# Mutating a minibinder against a DUF3841 protein

The target was a DUF3841 domain-containing protein from Clostridiaceae.

Target sequence: MENTTLFTRQHENALIILEKEGVFRIKPEWIYRKYDDVSTHFIKKYDWLSYQSHKRVPRPSGVTYPIWCSVDEGYMLREIPGEVVIKLSIPTDQIIYFDSAKWDLILNHMYVPKNQEDEKAFYAELKARGIQNPFTLLDDSESRFHPDLVQRIRNSWERVFEIDEWTMFRVQANIWEFSLNQVLDVSK

Starting binder sequence: EELDFRNVTMPVIIKQMKKNGISEKDAFKFLSYFLRNHGGSFKELIRNEEDFQKFLEEAREYIKKQ

Backbone model:
Amino acid sequence: MENTTLFTRQHENALIILEKEGVFRIKPEWIYRKYDDVSTHFIKKYDWLSYQSHKRVPRPSGVTYPIWCSVDEGYMLREIPGEVVIKLSIPTDQIIYFDSAKWDLILNHMYVPKNQEDEKAFYAELKARGIQNPFTLLDDSESRFHPDLVQRIRNSWERVFEIDEWTMFRVQANIWEFSLNQVLDVSK
Amino acid sequence: EELDFRNVTMPVIIKQMKKNGISEKDAFKFLSYFLRNHGGSFKELIRNEEDFQKFLEEAREYIKKQ
Repeated sequence: MENTTLFTRQHENALIILEKEGVFRIKPEWIYRKYDDVSTHFIKKYDWLSYQSHKRVPRPSGVTYPIWCSVDEGYMLREIPGEVVIKLSIPTDQIIYFDSAKWDLILNHMYVPKNQEDEKAFYAELKARGIQNPFTLLDDSESRFHPDLVQRIRNSWERVFEIDEWTMFRVQANIWEFSLNQVLDVSK
Repeated sequence: EELDFRNVTMPVIIKQMKKNGISEKDAFKFLSYFLRNHGGSFKELIRNEEDFQKFLEEAREYIKKQ
């Protein structure tokens, strides 16, 4: 069994949970609170990601959302009051990797192109239909007239799991949970 | 209202744009343009306060032209 070192920044109360319960998992209300003052459609995207991630690494019973980790310690150098950085040793087959830039596109309800040629073709089709901004396809009033584009966009999102560049800025590593015995170090 | 440049995600960016007087609708419209034309993740594109101020300036110019 191969293990991979990951880093996650969490509120220091995560240590209390870990000590008390032996395992750390994201509580759904933390995700809901994060998006309450931004946009409700983001929750749908997180639900989609969780569903797709489950197909790749089975989600434990009672877990809704994954823990977001970094593959590189360099992301964790700045101290943030009230937070800790947890260094983890995680079995490699428990890690869900995806591309952060593609995830940013999905959160904005955008097409995730295969390559540059595919991107040009998609936006030429939008232009031919008089669609200047793909955000209008999120709105029911416009999406009803372009069901094929809506489906094409949604189908493209699975490409998020195909990472274009393996750098700490592109690679997102997510896990469903970690246990106290997987913690290598805790720092501020 | 300090932006944590090591944790720049789409929800964080939208929240910051709204704090800077850009409507949610305008933010999503601009982001469709921005993400397509600059490539890469927010973590790559907005690394410090100077990058963020340039980002806001570009957003305001884009919105003004609409």

Every structure and outcome here was predicted by computation, and none was measured in an experiment.

## T9→N/P11→A/F42→L

We begin with three mutations in the binder. Loop residue T9 had no lasting contact, and P11, in helix 1, rested on target Y35 and F42. The binder's own F42, in a loop, lay against target D104 and hydrogen-bonded to it through the backbone.

This design scored above the start, and all three mutations were carried forward. N9 still had no steady partner, A11 kept target Y35, and L42 kept both interactions with D104. No contact was gained, so the contacts leave the improvement unexplained.

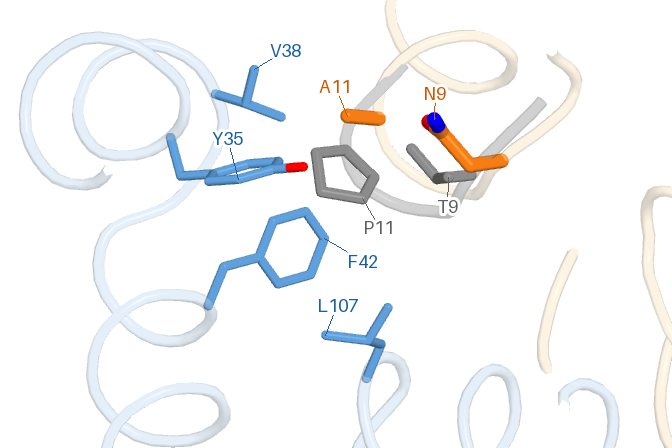
P11→A and T9→N near target Y35, F42 and L107, with old side chains gray, new ones orange and target residues blue. These views use one predicted model apiece and draw its polar contacts as dashes; only those that persist from model to model count as bonds in the text.

## R6→K/S41→D

Next came two loop positions. Binder R6 made a backbone hydrogen bond to target Y75, while S41 sat against target S100 and A101 and bonded to the backbone of F169.

The pair scored far below the best design so far. The binder shifted, K6 lost steady contact, D41 only grazed target R170, and the backbone bond from binder L42 to D104 disappeared. A carboxylate may be unwelcome so near that acidic target residue, though either mutation could have been responsible.

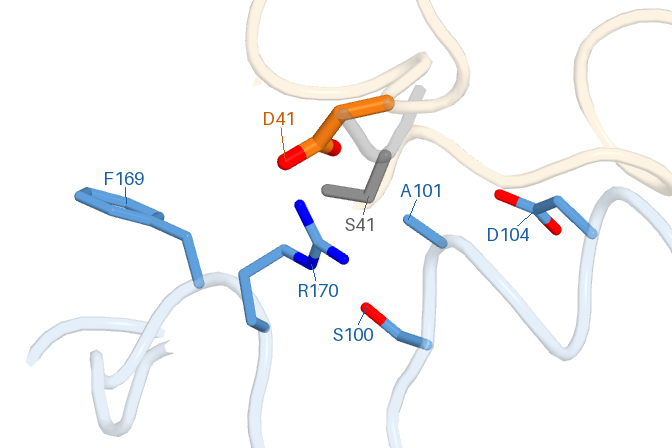
S41→D with target S100, A101, D104 and R170.

## I14→R/L42→D/E44→D

Binder I14, in helix 1, brushed target V38 and F42. Binder L42 held target D104, and E44 leaned on target F169.

With all three replaced, the design scored far below the best so far. R14 gained a hydrogen bond to target N108 and D44 stayed on F169, but D42 lost the backbone bond and put a negative charge beside D104. Repulsion between those two acids is a likely contributor.

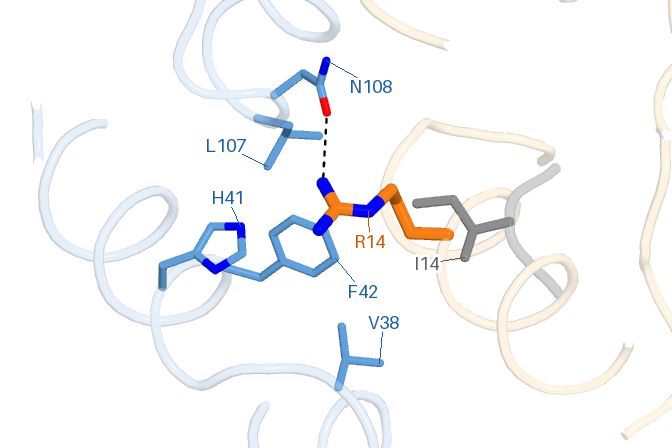
I14→R with target V38, F42 and N108.

## N7→E/S41→A

Now consider binder N7, a loop residue without a steady partner, together with S41, which touched target S100 and A101 and bonded to the F169 backbone.

This design scored above the best so far, and both mutations were kept. E7 lightly touched target R9 and I80, while A41 gave up the hydrogen bond but stayed against S100 and A101. Binder K15 and E24 gained bonds to the target backbone. A methyl group apparently sufficed at position 41, although the credit cannot be divided.

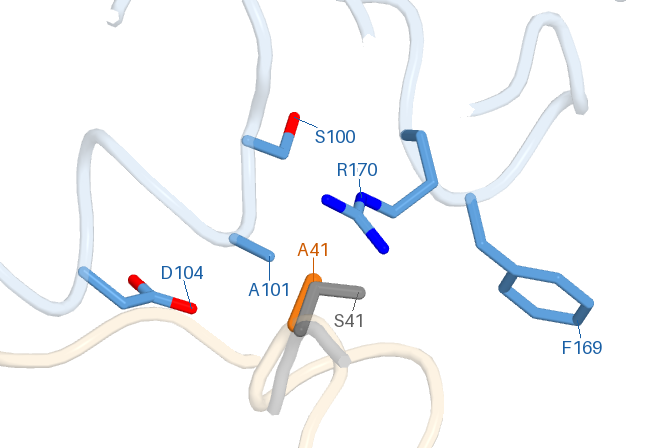
S41→A with target S100, A101 and F169.

## K43→H/E44→M

Binder K43 and E44, neighbors in the loop after helix 2, both rested on target F169.

Their replacement scored below the best design so far. Yet H43 hydrogen-bonded to target Y75, S100 and the F169 backbone, and M44 touched F169 and R170. Binder R47 did lose F169, but the contacts do not clearly explain the decline. Remember that a new hydrogen bond must repay the cost of stripping water from its partners.

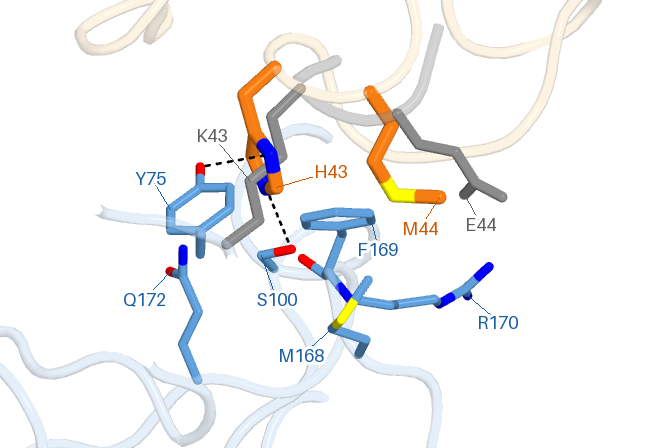
K43→H and E44→M with target Y75, S100, F169 and R170.

## E24→H/L42→F

Binder E24, in helix 2, touched target S39 and bonded to its backbone. L42, against target D104, was returned to its original phenylalanine.

The result scored below the best design so far. Binder F42 kept both D104 interactions, whereas H24 left target S39 for V38, and binder K18 lost its bond to the D37 backbone. Those lost polar contacts may have mattered, though a preference for leucine at 42 is also possible.

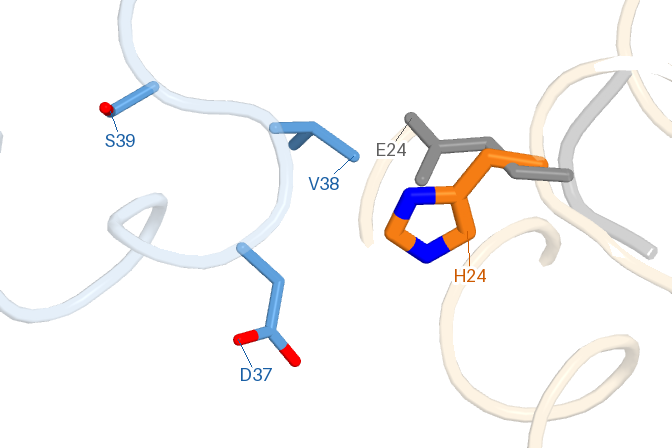
E24→H with target D37, V38 and S39.

## E7→R/A41→G/E44→D

Here binder E7 was skimming target R9 and I80, A41 sat on S100 and A101, and E44 lay on F169.

This combination scored below the best design so far, despite a new salt bridge from R7 to target E83. D44 kept F169, but G41 made only faint contact with A101 and D104. Removing the methyl group may have cost a snug fit and loosened the loop.

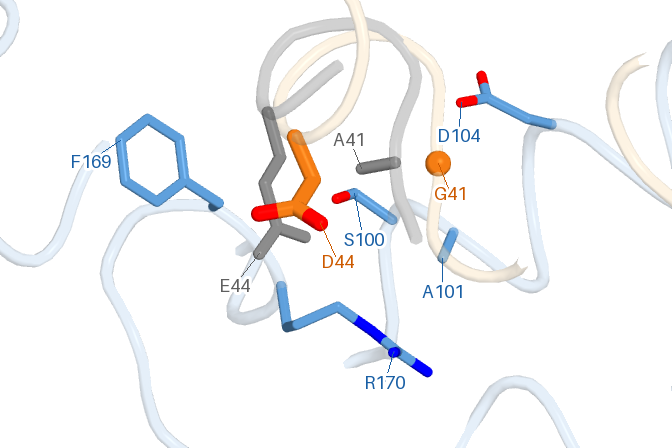
A41→G and E44→D with target S100, A101 and F169.

## M10→A/R47→Q

In helix 1, binder M10 lay across target F42, D104 and L107. Loop residue R47 touched target F169.

The design scored above the best so far, so both mutations went forward. A10 stayed against D104 and L107 and added a backbone hydrogen bond to D104, while Q47 kept F169. Binder R6 also gained a backbone bond to target Y75. The smaller side chain plausibly let helix 1 settle closer, though M10→A was never tested alone.

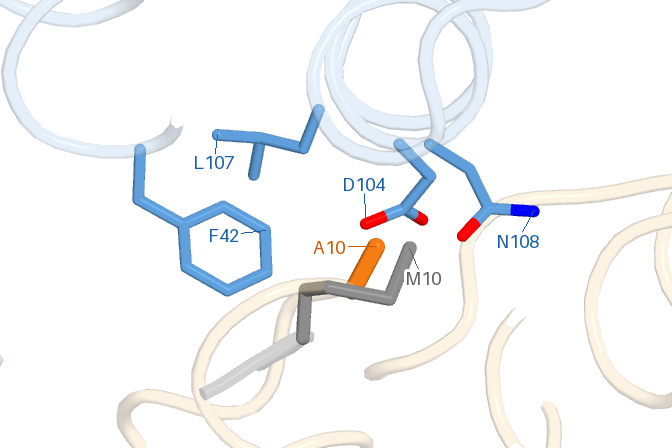
M10→A with target F42, D104 and L107.

## S32→E/Y62→W

Binder S32, in helix 2, touched target M110 and F135, while Y62, in helix 3, had no stable contact.

This design scored about level with the best so far and was not kept. E32 retained M110 and exchanged F135 for target N133 and P134, and W62 found no partner. It looks like an even trade of contacts.

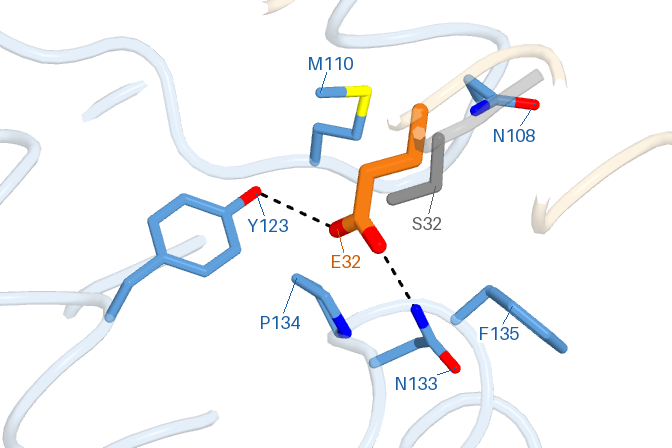
S32→E with target M110, N133, P134 and F135.

## A10→G/E44→P

We return to binder A10, nestled against target D104 and L107, and E44, on target F169.

These mutations scored far below the best design so far. G10 kept the backbone bond to D104 but lost the side-chain contacts. P44 still touched F169, but neighboring binder K43 lost its hydrogen bonds to target S100 and Q172. Glycine tends to destabilize helices and proline restricts the backbone, so either could have disturbed the fit.

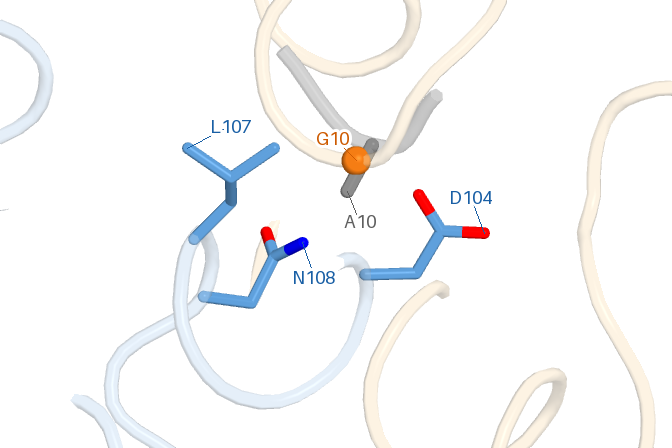
A10→G with target D104, L107 and N108.

## R6→G/V12→S

Binder R6 lay against target R9, Y75 and I80, with a backbone bond to Y75. V12, in helix 1, just reached target K34 and Y35.

The design scored much the same as the best so far, which stayed in place. G6 grazed target Y75 and R78, and S12 grazed Y35. Perhaps the arginine's contacts had been offset by repulsion from the similarly charged target R9.

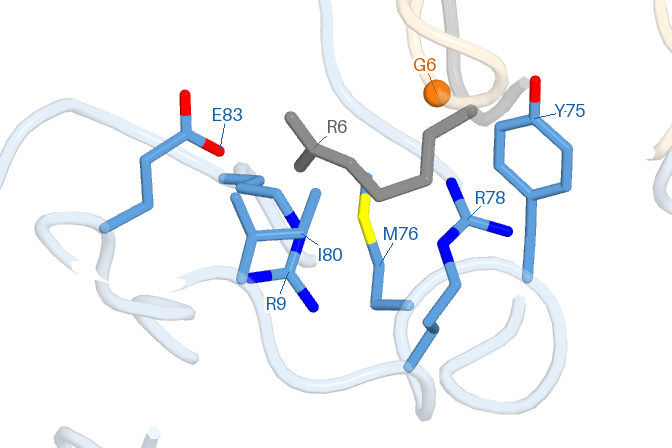
R6→G with target R9, Y75, R78 and I80.

## E24→D/A41→L/E44→Y

Before these mutations, binder E24 touched target S39, A41 fitted against S100 and A101, and E44 met F169.

Together they scored far below the best design so far. D24 lost steady contact, Y44 stayed on F169, and L41 extended its reach to target F169 and R170. Meanwhile, binder K43 lost its bond to S100, and R6 its bond to Y75. Extra bulk may have pushed the loop out of position.

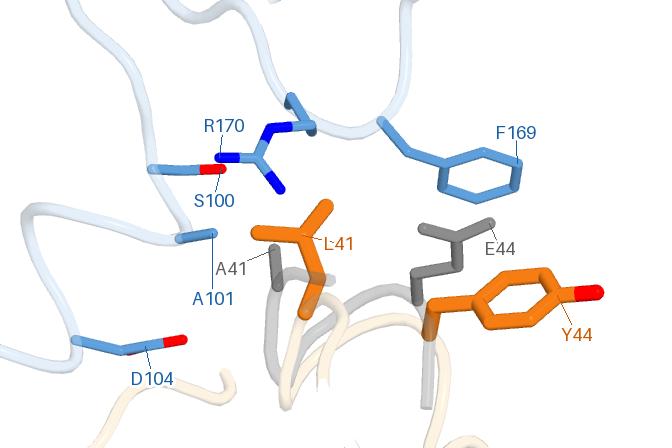
A41→L and E44→Y with target S100, A101, F169 and R170.

## F5→Q/A11→K/K15→N

Binder F5, in the first loop, brushed target Y75 and R78. A11 sat among target Y35, F42 and L107, and K15 touched V38, bonded to the K34 backbone and formed a salt bridge with D37.

This design scored far below the best so far. The binder moved, and none of the new residues held a steady contact. Lysine probably suited the hydrophobic patch at position 11 poorly, and neutral N15 could not replace the salt bridge.

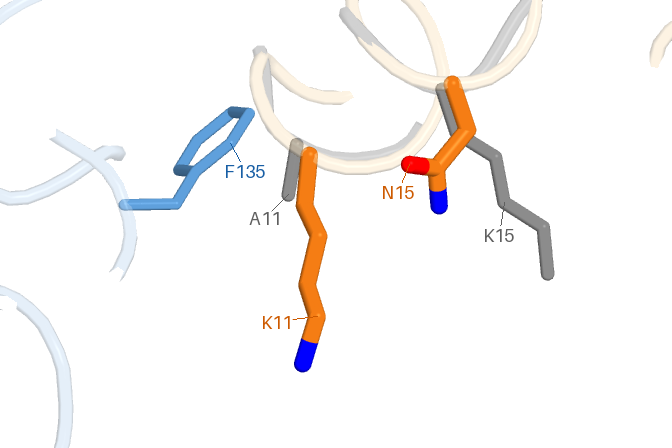
A11→K and K15→N with target F135, the old binder overlaid on the new pose.

## I14→M/K18→T/L42→D

Along helix 1, binder I14 rested on target F42, and K18 lightly touched D37 and V38. Binder L42 had its backbone bond and close contact with D104.

The three mutations scored far below the best design so far. The binder changed position, with M14 now on target F135 and both T18 and D42 disengaged. Aspartate at 42 had now accompanied a large drop twice, which suggests repulsion from D104 without isolating it.

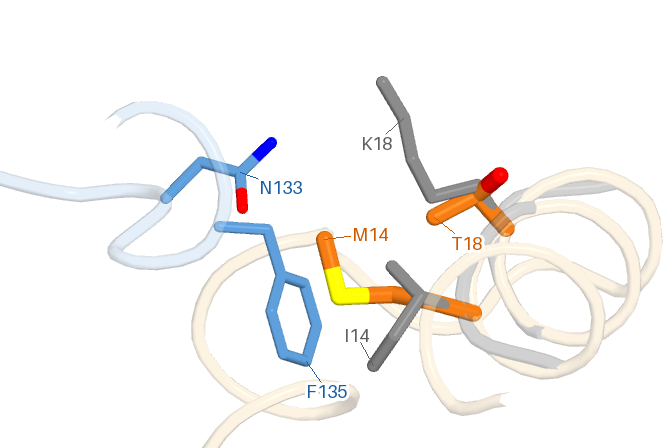
I14→M and K18→T with target N133 and F135, the old binder overlaid on the new pose.

## A41→N/K43→E

Binder A41 sat on target S100 and A101, while K43 stretched along Y75 and F169 and hydrogen-bonded to S100 and Q172.

This pair scored below the best design so far. N41 added bonds to S100 and the F169 backbone, but E43 kept only Y75, and binder Q47 lost F169. Lysine's long chain and terminal amine seem to have suited this site better than a carboxylate did.

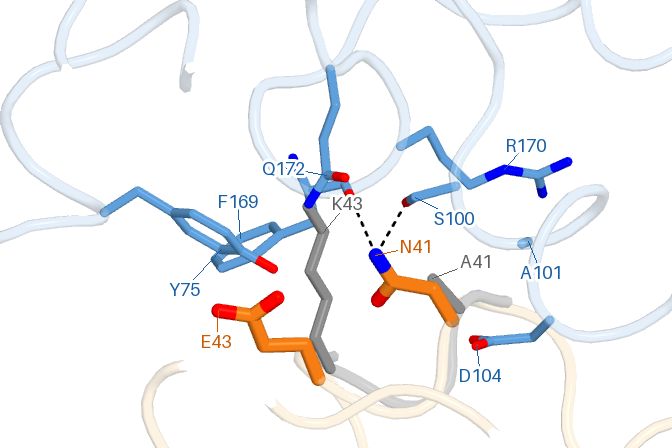
A41→N and K43→E with target Y75, S100, F169 and Q172.

## E7→K/M17→L

By this point binder E7 formed a salt bridge with target K34. M17, in helix 1, had no regular partner.

The design scored on a par with the best so far and was set aside. K7 paired with target E83 instead, L17 stayed unengaged, and binder K15 lost its salt bridge to D37. With both charges within reach on the target, position 7 could apparently take either sign.

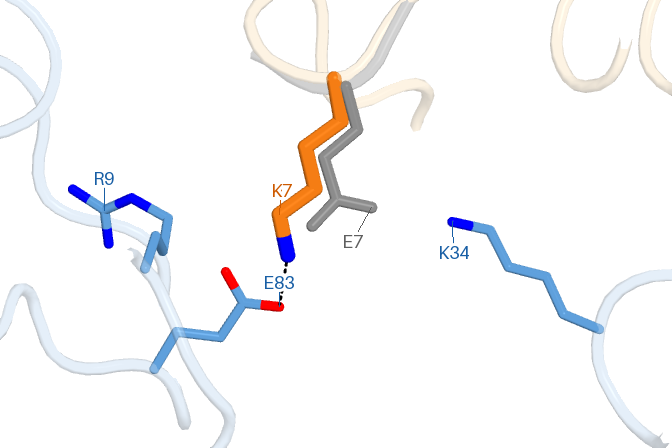
E7→K with target R9, K34 and E83.

## R6→G/E24→I

Binder R6, against target R9, Y75 and I80, was now changed alongside E24, which touched target S39.

The result scored about even with the best design so far and did not replace it. G6 kept the backbone bond to Y75, which needs no side chain, and I24 met target H41. Binder K18 took over the D37 salt bridge from K15, so gains may have balanced losses.

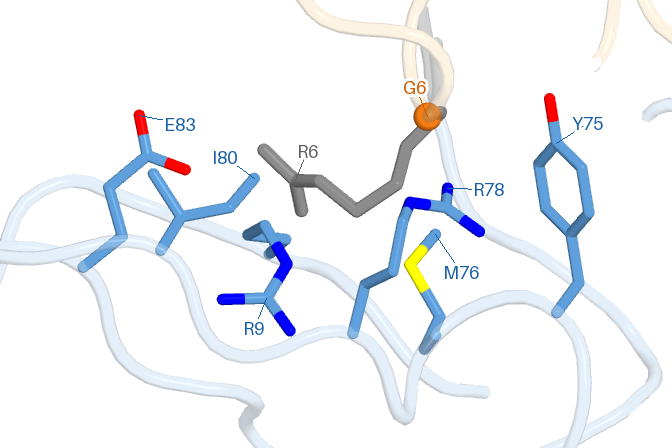
R6→G with target R9, Y75 and I80.

## G40→T/L42→K

Binder G40, in the loop after helix 2, made only glancing contact with target A101 and R170. L42 lay against D104, bonded through its backbone.

This design scored far below the best so far. T40 hydrogen-bonded to R170 and K42 formed a salt bridge with D104, but the backbone bond vanished. Binder A41 also left S100 and A101, and K43 left F169. The new polar contacts probably could not compensate for unseating the loop.

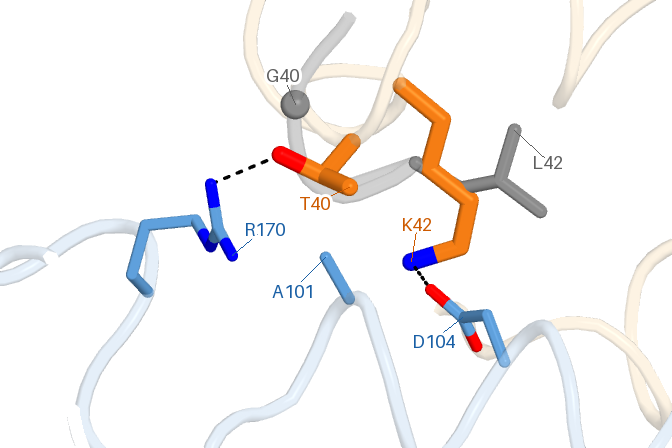
G40→T and L42→K with target A101, D104 and R170.

## N7→E/T9→N/M10→A/P11→A/S41→A/F42→L/R47→Q

The best design overall carried these seven mutations. It scored far above the start, and its interface was predicted with confidence.

Final binder sequence: EELDFREVNAAVIIKQMKKNGISEKDAFKFLSYFLRNHGGALKELIQNEEDFQKFLEEAREYIKKQ

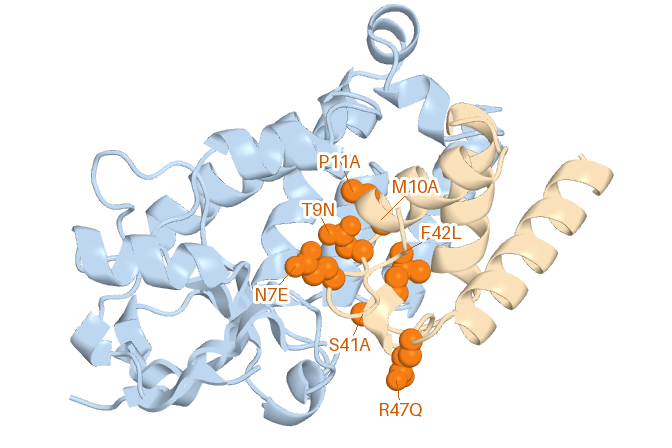
The final complex, with the target pale blue, the binder pale orange and side chains that differ from the start as orange spheres.

So what did this target want? The predictions favored a binder that gripped target D104 with backbone hydrogen bonds from positions 10 and 42, carrying alanine and leucine respectively. Nearby, small A11 and hydrophobic I14 covered the patch formed by target Y35, F42 and L107, while N9 bonded to target Y46 and K15 paired with D37. In helix 2, binder F28 and L35 supplied nonpolar contacts, including target F135 and M110, though neither was varied.

In the following loop, the predictions favored alanine at 41 against target S100 and A101, and lysine at 43 reaching S100 and Q172. Binder positions 6, 7 and 32 appeared more tolerant.

They disfavored designs with a charge at binder position 11, 14, 41 or 42, glycine at 10 or 41, bulk at 41, or proline at 44, although each came with other mutations. Overall, compact side chains that preserved the backbone's fit were predicted to serve better than extra contacts gained at its expense.